Client: How does a small helical binder fill a greasy site, lined with aromatic and aliphatic side chains, while satisfying the charges and backbone groups around its rim? My target is non-specific lipid-transfer protein-like 1, from Syrphini.

Target sequence: MNSQVIIEKIMEKMQAVDPAERTIFVIYQFHFTKADGTPSKSFVFDLKDLKIYEGTTDKADGEVTIIDEDFYALVSKKMSLDEYIASGKAKMSGNVSDLKKLVEKYHI

Starting minibinder: SMERIIAMLPALQALAFIIKLARNGGDEDDEEDIDDIIEEAIKIARRLVEKYIRAMEEERRRRRRRQ

Folding the sequences together gives this model.
Amino acid sequence: MNSQVIIEKIMEKMQAVDPAERTIFVIYQFHFTKADGTPSKSFVFDLKDLKIYEGTTDKADGEVTIIDEDFYALVSKKMSLDEYIASGKAKMSGNVSDLKKLVEKYHI
Amino acid sequence: SMERIIAMLPALQALAFIIKLARNGGDEDDEEDIDDIIEEAIKIARRLVEKYIRAMEEERRRRRRRQ
């Protein structure tokens, strides 16, 4: 998986994060696939407990499935997020309870 | 539908967050403030949702004028 080097770098950097004074607590789920949609690896970014690990969770506030090569293109700035979303290739889901709080807070 | 677009918001936050974090991971000696990155990701996701809401409203207006 080409994105694994990127994820490993992020995991190393996250070890230096100071847990004091944190105010925003979220859990994100990422699923990386091959171009044909075949599953590759999944990662949980538990930013509540500051634990990033390979696996899945049923507690994610946001969940994204993305092709490994598309992630590389986004990180390398070869493709913008606007372009990626407009392409319709993104597979996304979210936690309904947290979404209701967001709608109430921002009046969307 | 509006409900489906709003349901995309937490996933868009996740995507914006990991892209931002990955892009910043090797550039500076400064410590990363994760709360700032999450907050920026929320703002990006919100702008995208608002953009798609406007596009839907423009399409509805065009269809009404054709009728």

Consultant: The binder lays its first helix along that hydrophobic lining, while its second reaches the surrounding loops and helices. All structures and binding outcomes here are computed, not measured. Each trial edits the template, meaning the best binder so far. Edited residues belong to the binder, and the partners they touch belong to the target.

Client: What does p.Gly25Ala do? The glycine's backbone hydrogen-bonds to Lys13.

Consultant: Predicted binding is stronger, so the edit enters the template. Ala25 packs against Ile10, and binder Leu21 gains contact with Phe45. The methyl group probably adds hydrophobic contact while steadying the helix.

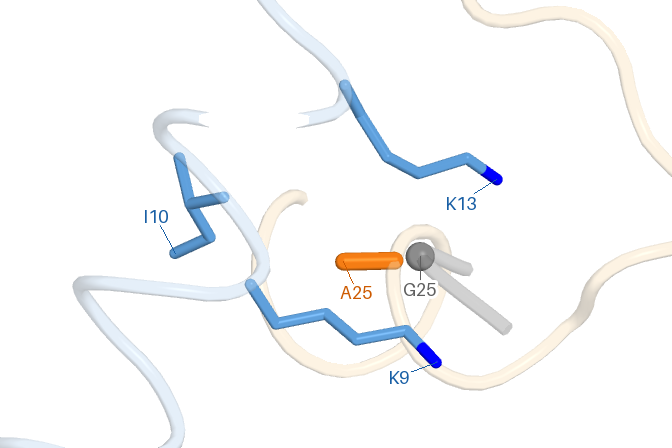
The p.Gly25Ala edit near target Lys9, Ile10 and Lys13, with the old side chain gray, the new one orange and target residues blue. Dashes in these pictures mark polar contacts in a single prediction; the text follows the consensus of the predictions, so the two can differ.

Client: And p.Gln13Asn + p.Phe17Ile? Both original residues rest on Tyr28, and Phe17 also meets Leu47.

Consultant: The pair is predicted to impair binding. Asn13 only grazes Tyr28, and Ile17 loses Leu47. Shorter side chains may lack the reach, though neither edit can be singled out.

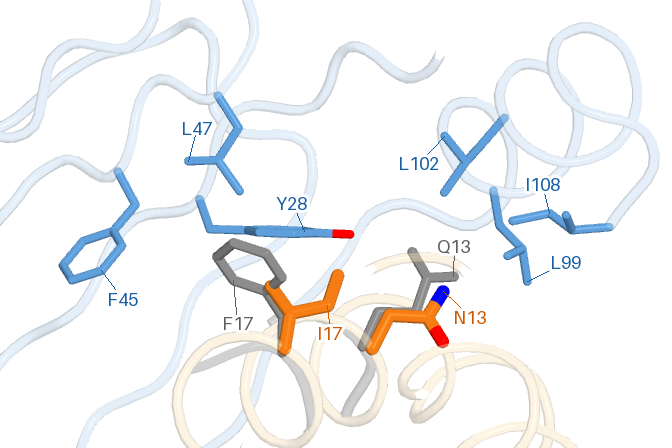
The p.Gln13Asn + p.Phe17Ile edits, with target Tyr28, Phe45 and Leu47.

Client: What if p.Gln13Tyr replaces that glutamine against Tyr28?

Consultant: That design is expected to be a weaker binder. Tyr13 lies against Leu99 and Leu102 instead. Both replacements tried here loosen the Tyr28 contact, which suggests it matters.

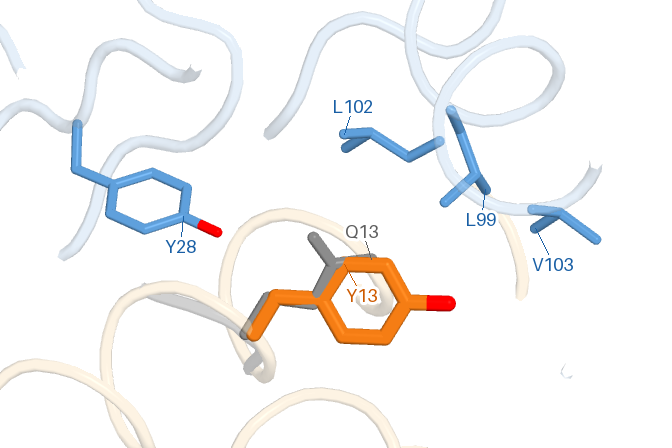
The p.Gln13Tyr edit, with target Tyr28, Leu99 and Leu102.

Client: Ala14 sits against Tyr28 and Phe30. How does p.Ala14Leu fare?

Consultant: Predicted binding is much weaker. Leucine additionally reaches Glu63 and Val64, but binder Leu15, Leu21 and Ile38 each lose a contact. The extra bulk probably shifts the binder out of place.

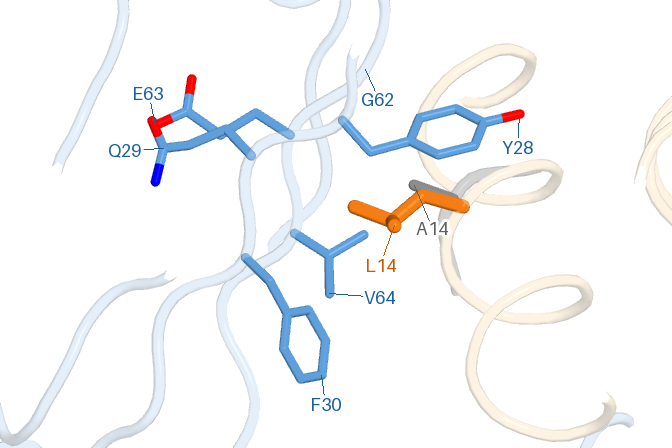
The p.Ala14Leu edit, with target Tyr28, Phe30, Glu63 and Val64.

Client: What about p.Ala25Leu, where the alanine touches Ile10?

Consultant: Predicted binding is essentially unchanged, and the template keeps alanine. Leu25 spreads across Ile6, Lys9, Ile10 and Lys13, while binder Leu21 leaves Phe45. There seems to be room, but no net benefit from filling it.

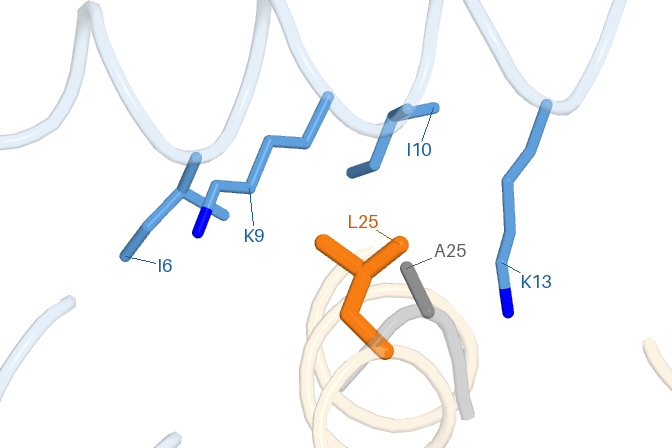
The p.Ala25Leu edit, with target Ile6, Lys9, Ile10 and Lys13.

Client: Take p.Ala22Gly + p.Ile34Glu. Ala22 contacts Val75, and Ile34, on the second helix, contacts Met14, Val17 and Arg22.

Consultant: Together they are predicted to impair binding severely. Gly22 hardly touches the target, Glu34 keeps only Met14 and Val17, and binder Asp35 loses its salt bridge to target Arg22. A loosened helix or a charge against greasy residues could each be responsible.

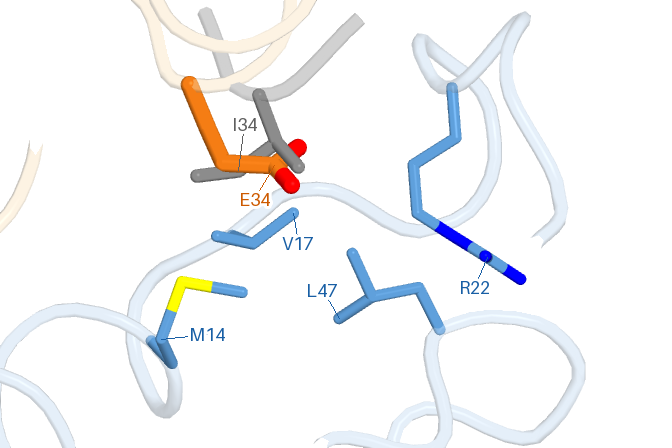
The p.Ile34Glu edit, with target Met14, Val17 and Arg22.

Client: And p.Ile34Val alone, at that same patch of Met14, Val17 and Arg22?

Consultant: It makes little difference to predicted binding, so isoleucine stays. Valine gives up Arg22 but holds Met14 and Val17, apparently enough hydrophobic cover.

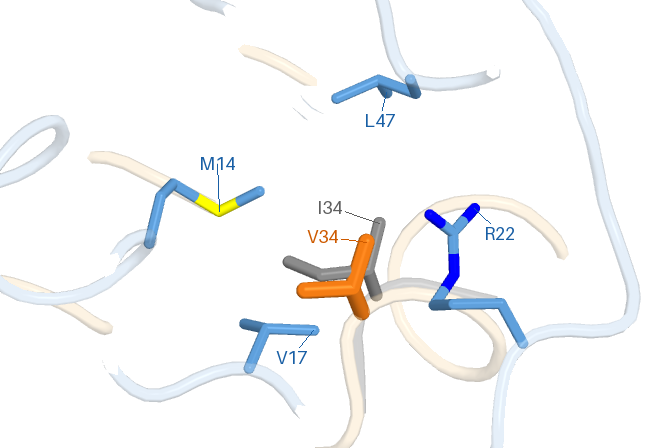
The p.Ile34Val edit, with target Met14, Val17 and Arg22.

Client: How does p.Ala14Met do in alanine's place beside Tyr28 and Phe30?

Consultant: This is expected to be a far weaker binder. Methionine extends to Gln29, Glu63 and Val64, and the binder loses the same three contacts as with leucine. Even a flexible chain seems too large here.

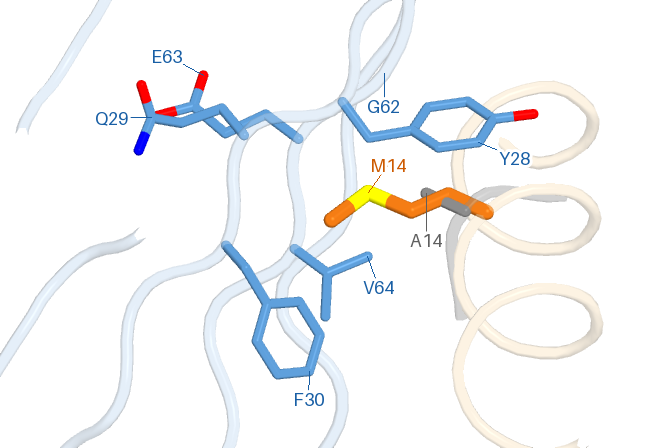
The p.Ala14Met edit, with target Tyr28, Gln29, Phe30, Glu63 and Val64.

Client: Binder Ile6 just brushes Leu99 in the template. What follows from p.Ile6Val?

Consultant: Predicted binding stays about level, and the edit is not kept. Val6 has no lasting partner, but there was probably little to lose.

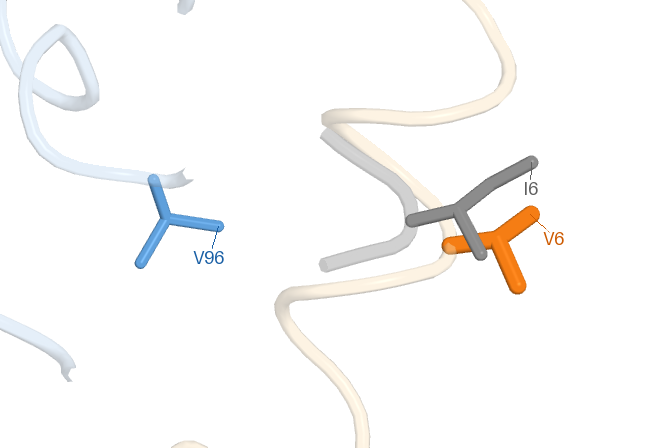
The p.Ile6Val edit, with target Val96.

Client: Ile18 nestles among Phe30, Phe45 and Phe71. What about p.Ile18Val?

Consultant: Here predicted binding is weaker. Valine touches all three rings, yet binder Leu15 loses Ile66 and Leu21 loses Phe45. Removing one carbon likely leaves this aromatic cluster underfilled.

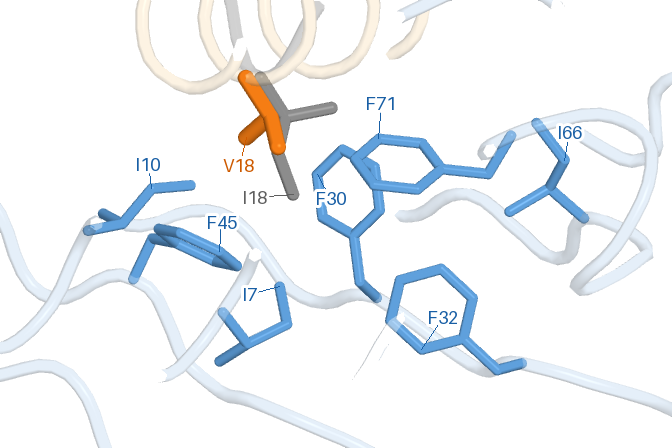
The p.Ile18Val edit, with target Phe30, Phe45 and Phe71.

Client: And p.Ile38Ala? That isoleucine lies against Ile24, Val26 and Leu47.

Consultant: The predictions show no real change in binding, and the template stands. Ala38 retains only Ile24, which binder Ile42 now also touches, perhaps compensating.

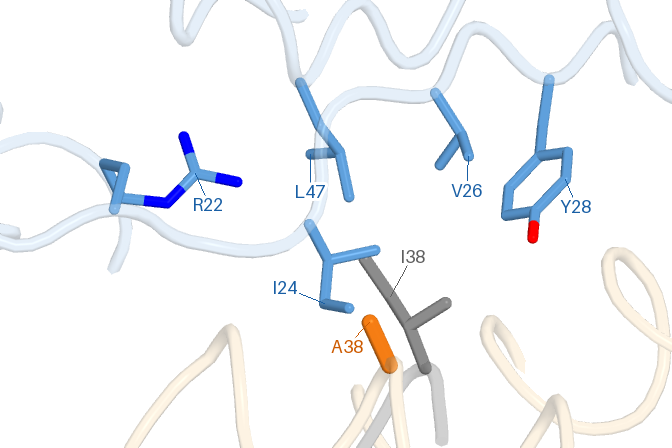
The p.Ile38Ala edit, with target Ile24, Val26 and Leu47.

Client: Consider p.Asn24Ser + p.Glu39Arg. Asn24 hydrogen-bonds to Lys13 through its backbone, and Glu39 scarcely reaches Ile24.

Consultant: The pair is predicted to improve binding, and both edits join the template. Ser24 hydrogen-bonds to Lys13. Arg39 packs against Ile24 and Ile108 and hydrogen-bonds to the backbone of Tyr106 and His107, while binder Gln13 gains a hydrogen bond to Tyr28. Arginine's length and hydrogen-bond donors plausibly suit the target's tail, but the credit cannot be divided.

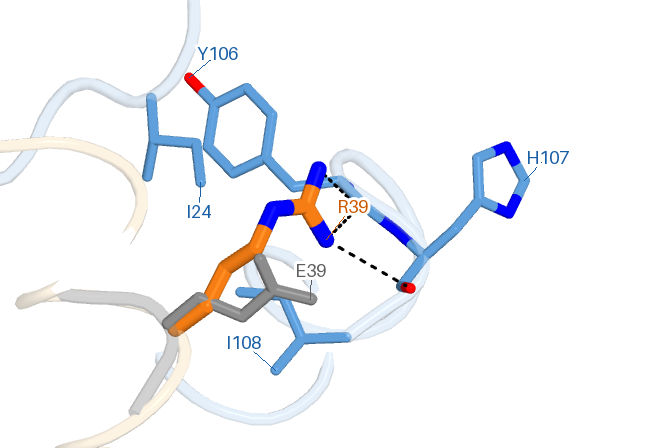
The p.Glu39Arg edit, with target Ile24, Tyr106, His107 and Ile108.

Client: What of p.Ala11Lys + p.Ile34Leu? Ala11 rests on Met92, and Ile34 on Met14, Val17 and Arg22.

Consultant: The result is expected to be a weaker binder. Leu34 keeps all three partners, but Lys11 leaves Met92 and only skims Glu63, Val64 and Ser93. Binder Ile6 and Pro10 lose contacts too, hinting at trouble along the first helix.

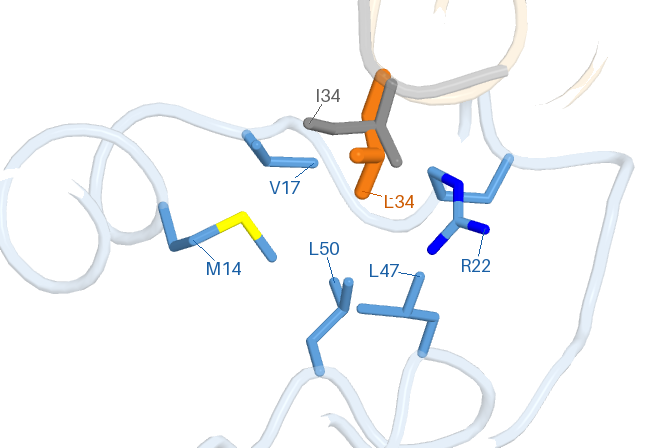
The p.Ile34Leu edit, with target Met14, Val17 and Arg22.

Client: And p.Ala11Lys by itself, replacing the alanine on Met92?

Consultant: Predicted binding is weaker, so this edit suffices to do harm. Lysine again abandons Met92 and forms no salt bridge with nearby Glu63. A long, charged chain seems ill suited to this small hydrophobic spot.

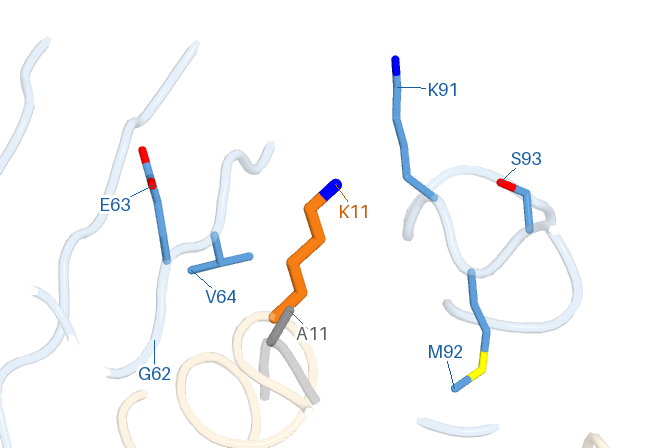
The p.Ala11Lys edit, with target Glu63, Val64 and Met92.

Client: What happens with p.Ile19Gln + p.Arg23Asn? Ile19 contacts Leu74, while Arg23 lies along Val75 and Lys77 and hydrogen-bonds to the backbone of Leu74 and Val75.

Consultant: They are predicted to impair binding. Gln19 now bonds to the Leu74 backbone and Asn23 to that of Val75, but packing on both target residues fades. Hydrogen bonds apparently cannot replace it, though the edits' separate effects are unknown.

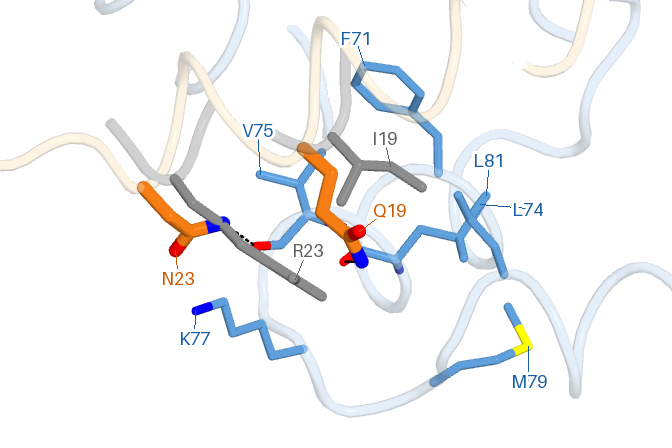
The p.Ile19Gln + p.Arg23Asn edits, with target Leu74, Val75 and Lys77.

Client: And p.Ala14Leu + p.Ile34Leu? In this template Ala14 meets Tyr28, Phe30 and Gly62, and Ile34 still meets Met14, Val17 and Arg22.

Consultant: Weaker binding is predicted. Leu14 pushes on to Glu63 and Val64, Leu34 loses Val17, and binder Ile6 and Pro10 lose contacts. Crowding at binder position 14 would fit the earlier trials, although Leu34 may contribute.

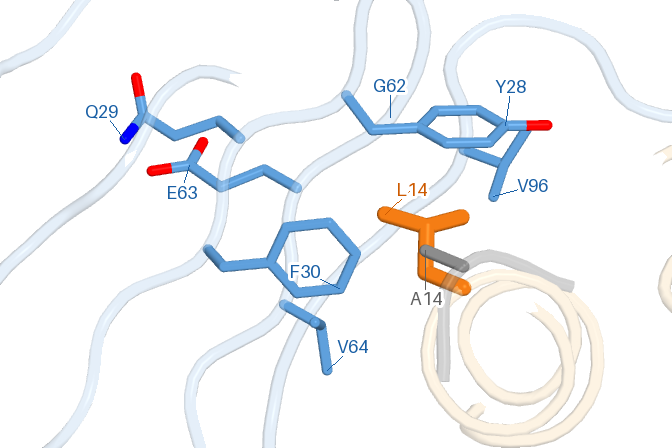
The p.Ala14Leu edit, with target Tyr28, Phe30, Gly62, Glu63 and Val64.

Client: Which design comes out best?

Consultant: The one carrying p.Asn24Ser + p.Gly25Ala + p.Glu39Arg. Its predicted binding is much stronger than the starting design's, and its interface is modelled with confidence.

Final sequence: SMERIIAMLPALQALAFIIKLARSAGDEDDEEDIDDIIREAIKIARRLVEKYIRAMEEERRRRRRRQ

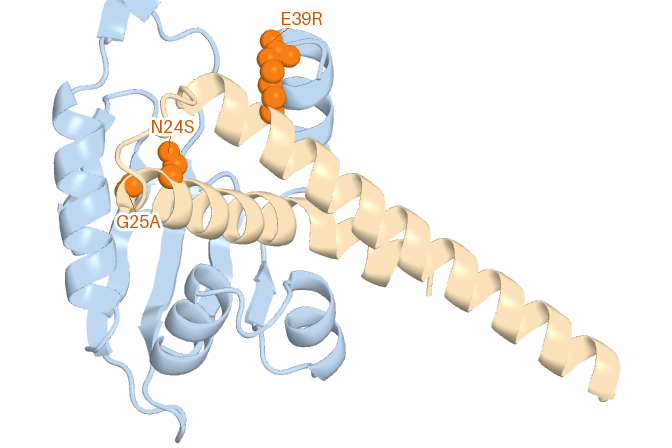
The whole final complex, with the target pale blue, the binder pale orange and side chains that differ from the start as orange spheres.

Client: So what does this target want from a binder?

Consultant: The predictions favor a closely fitted first helix. That means alanine at binder position 11 against Met92 and at 14 against Tyr28 and Phe30, glutamine at 13 beside Tyr28, and isoleucine at 18 among the three phenylalanines. Binder Phe17, Ile19, Ala22 and Arg23 look worth keeping, though they were changed only in pairs.

At the rim, the predictions favor alanine over glycine at binder position 25, and Ser24 together with Arg39, which engage target Lys13 and the target's tail. Binder position 34 accepts isoleucine or valine, while 6 and 38 tolerate smaller side chains.

They argue against bulk at binder position 14, lysine at 11, shrinking Ile18, and probably trading hydrophobic packing for polar groups. Touching more target residues is no help when the rest of the binder loses its fit.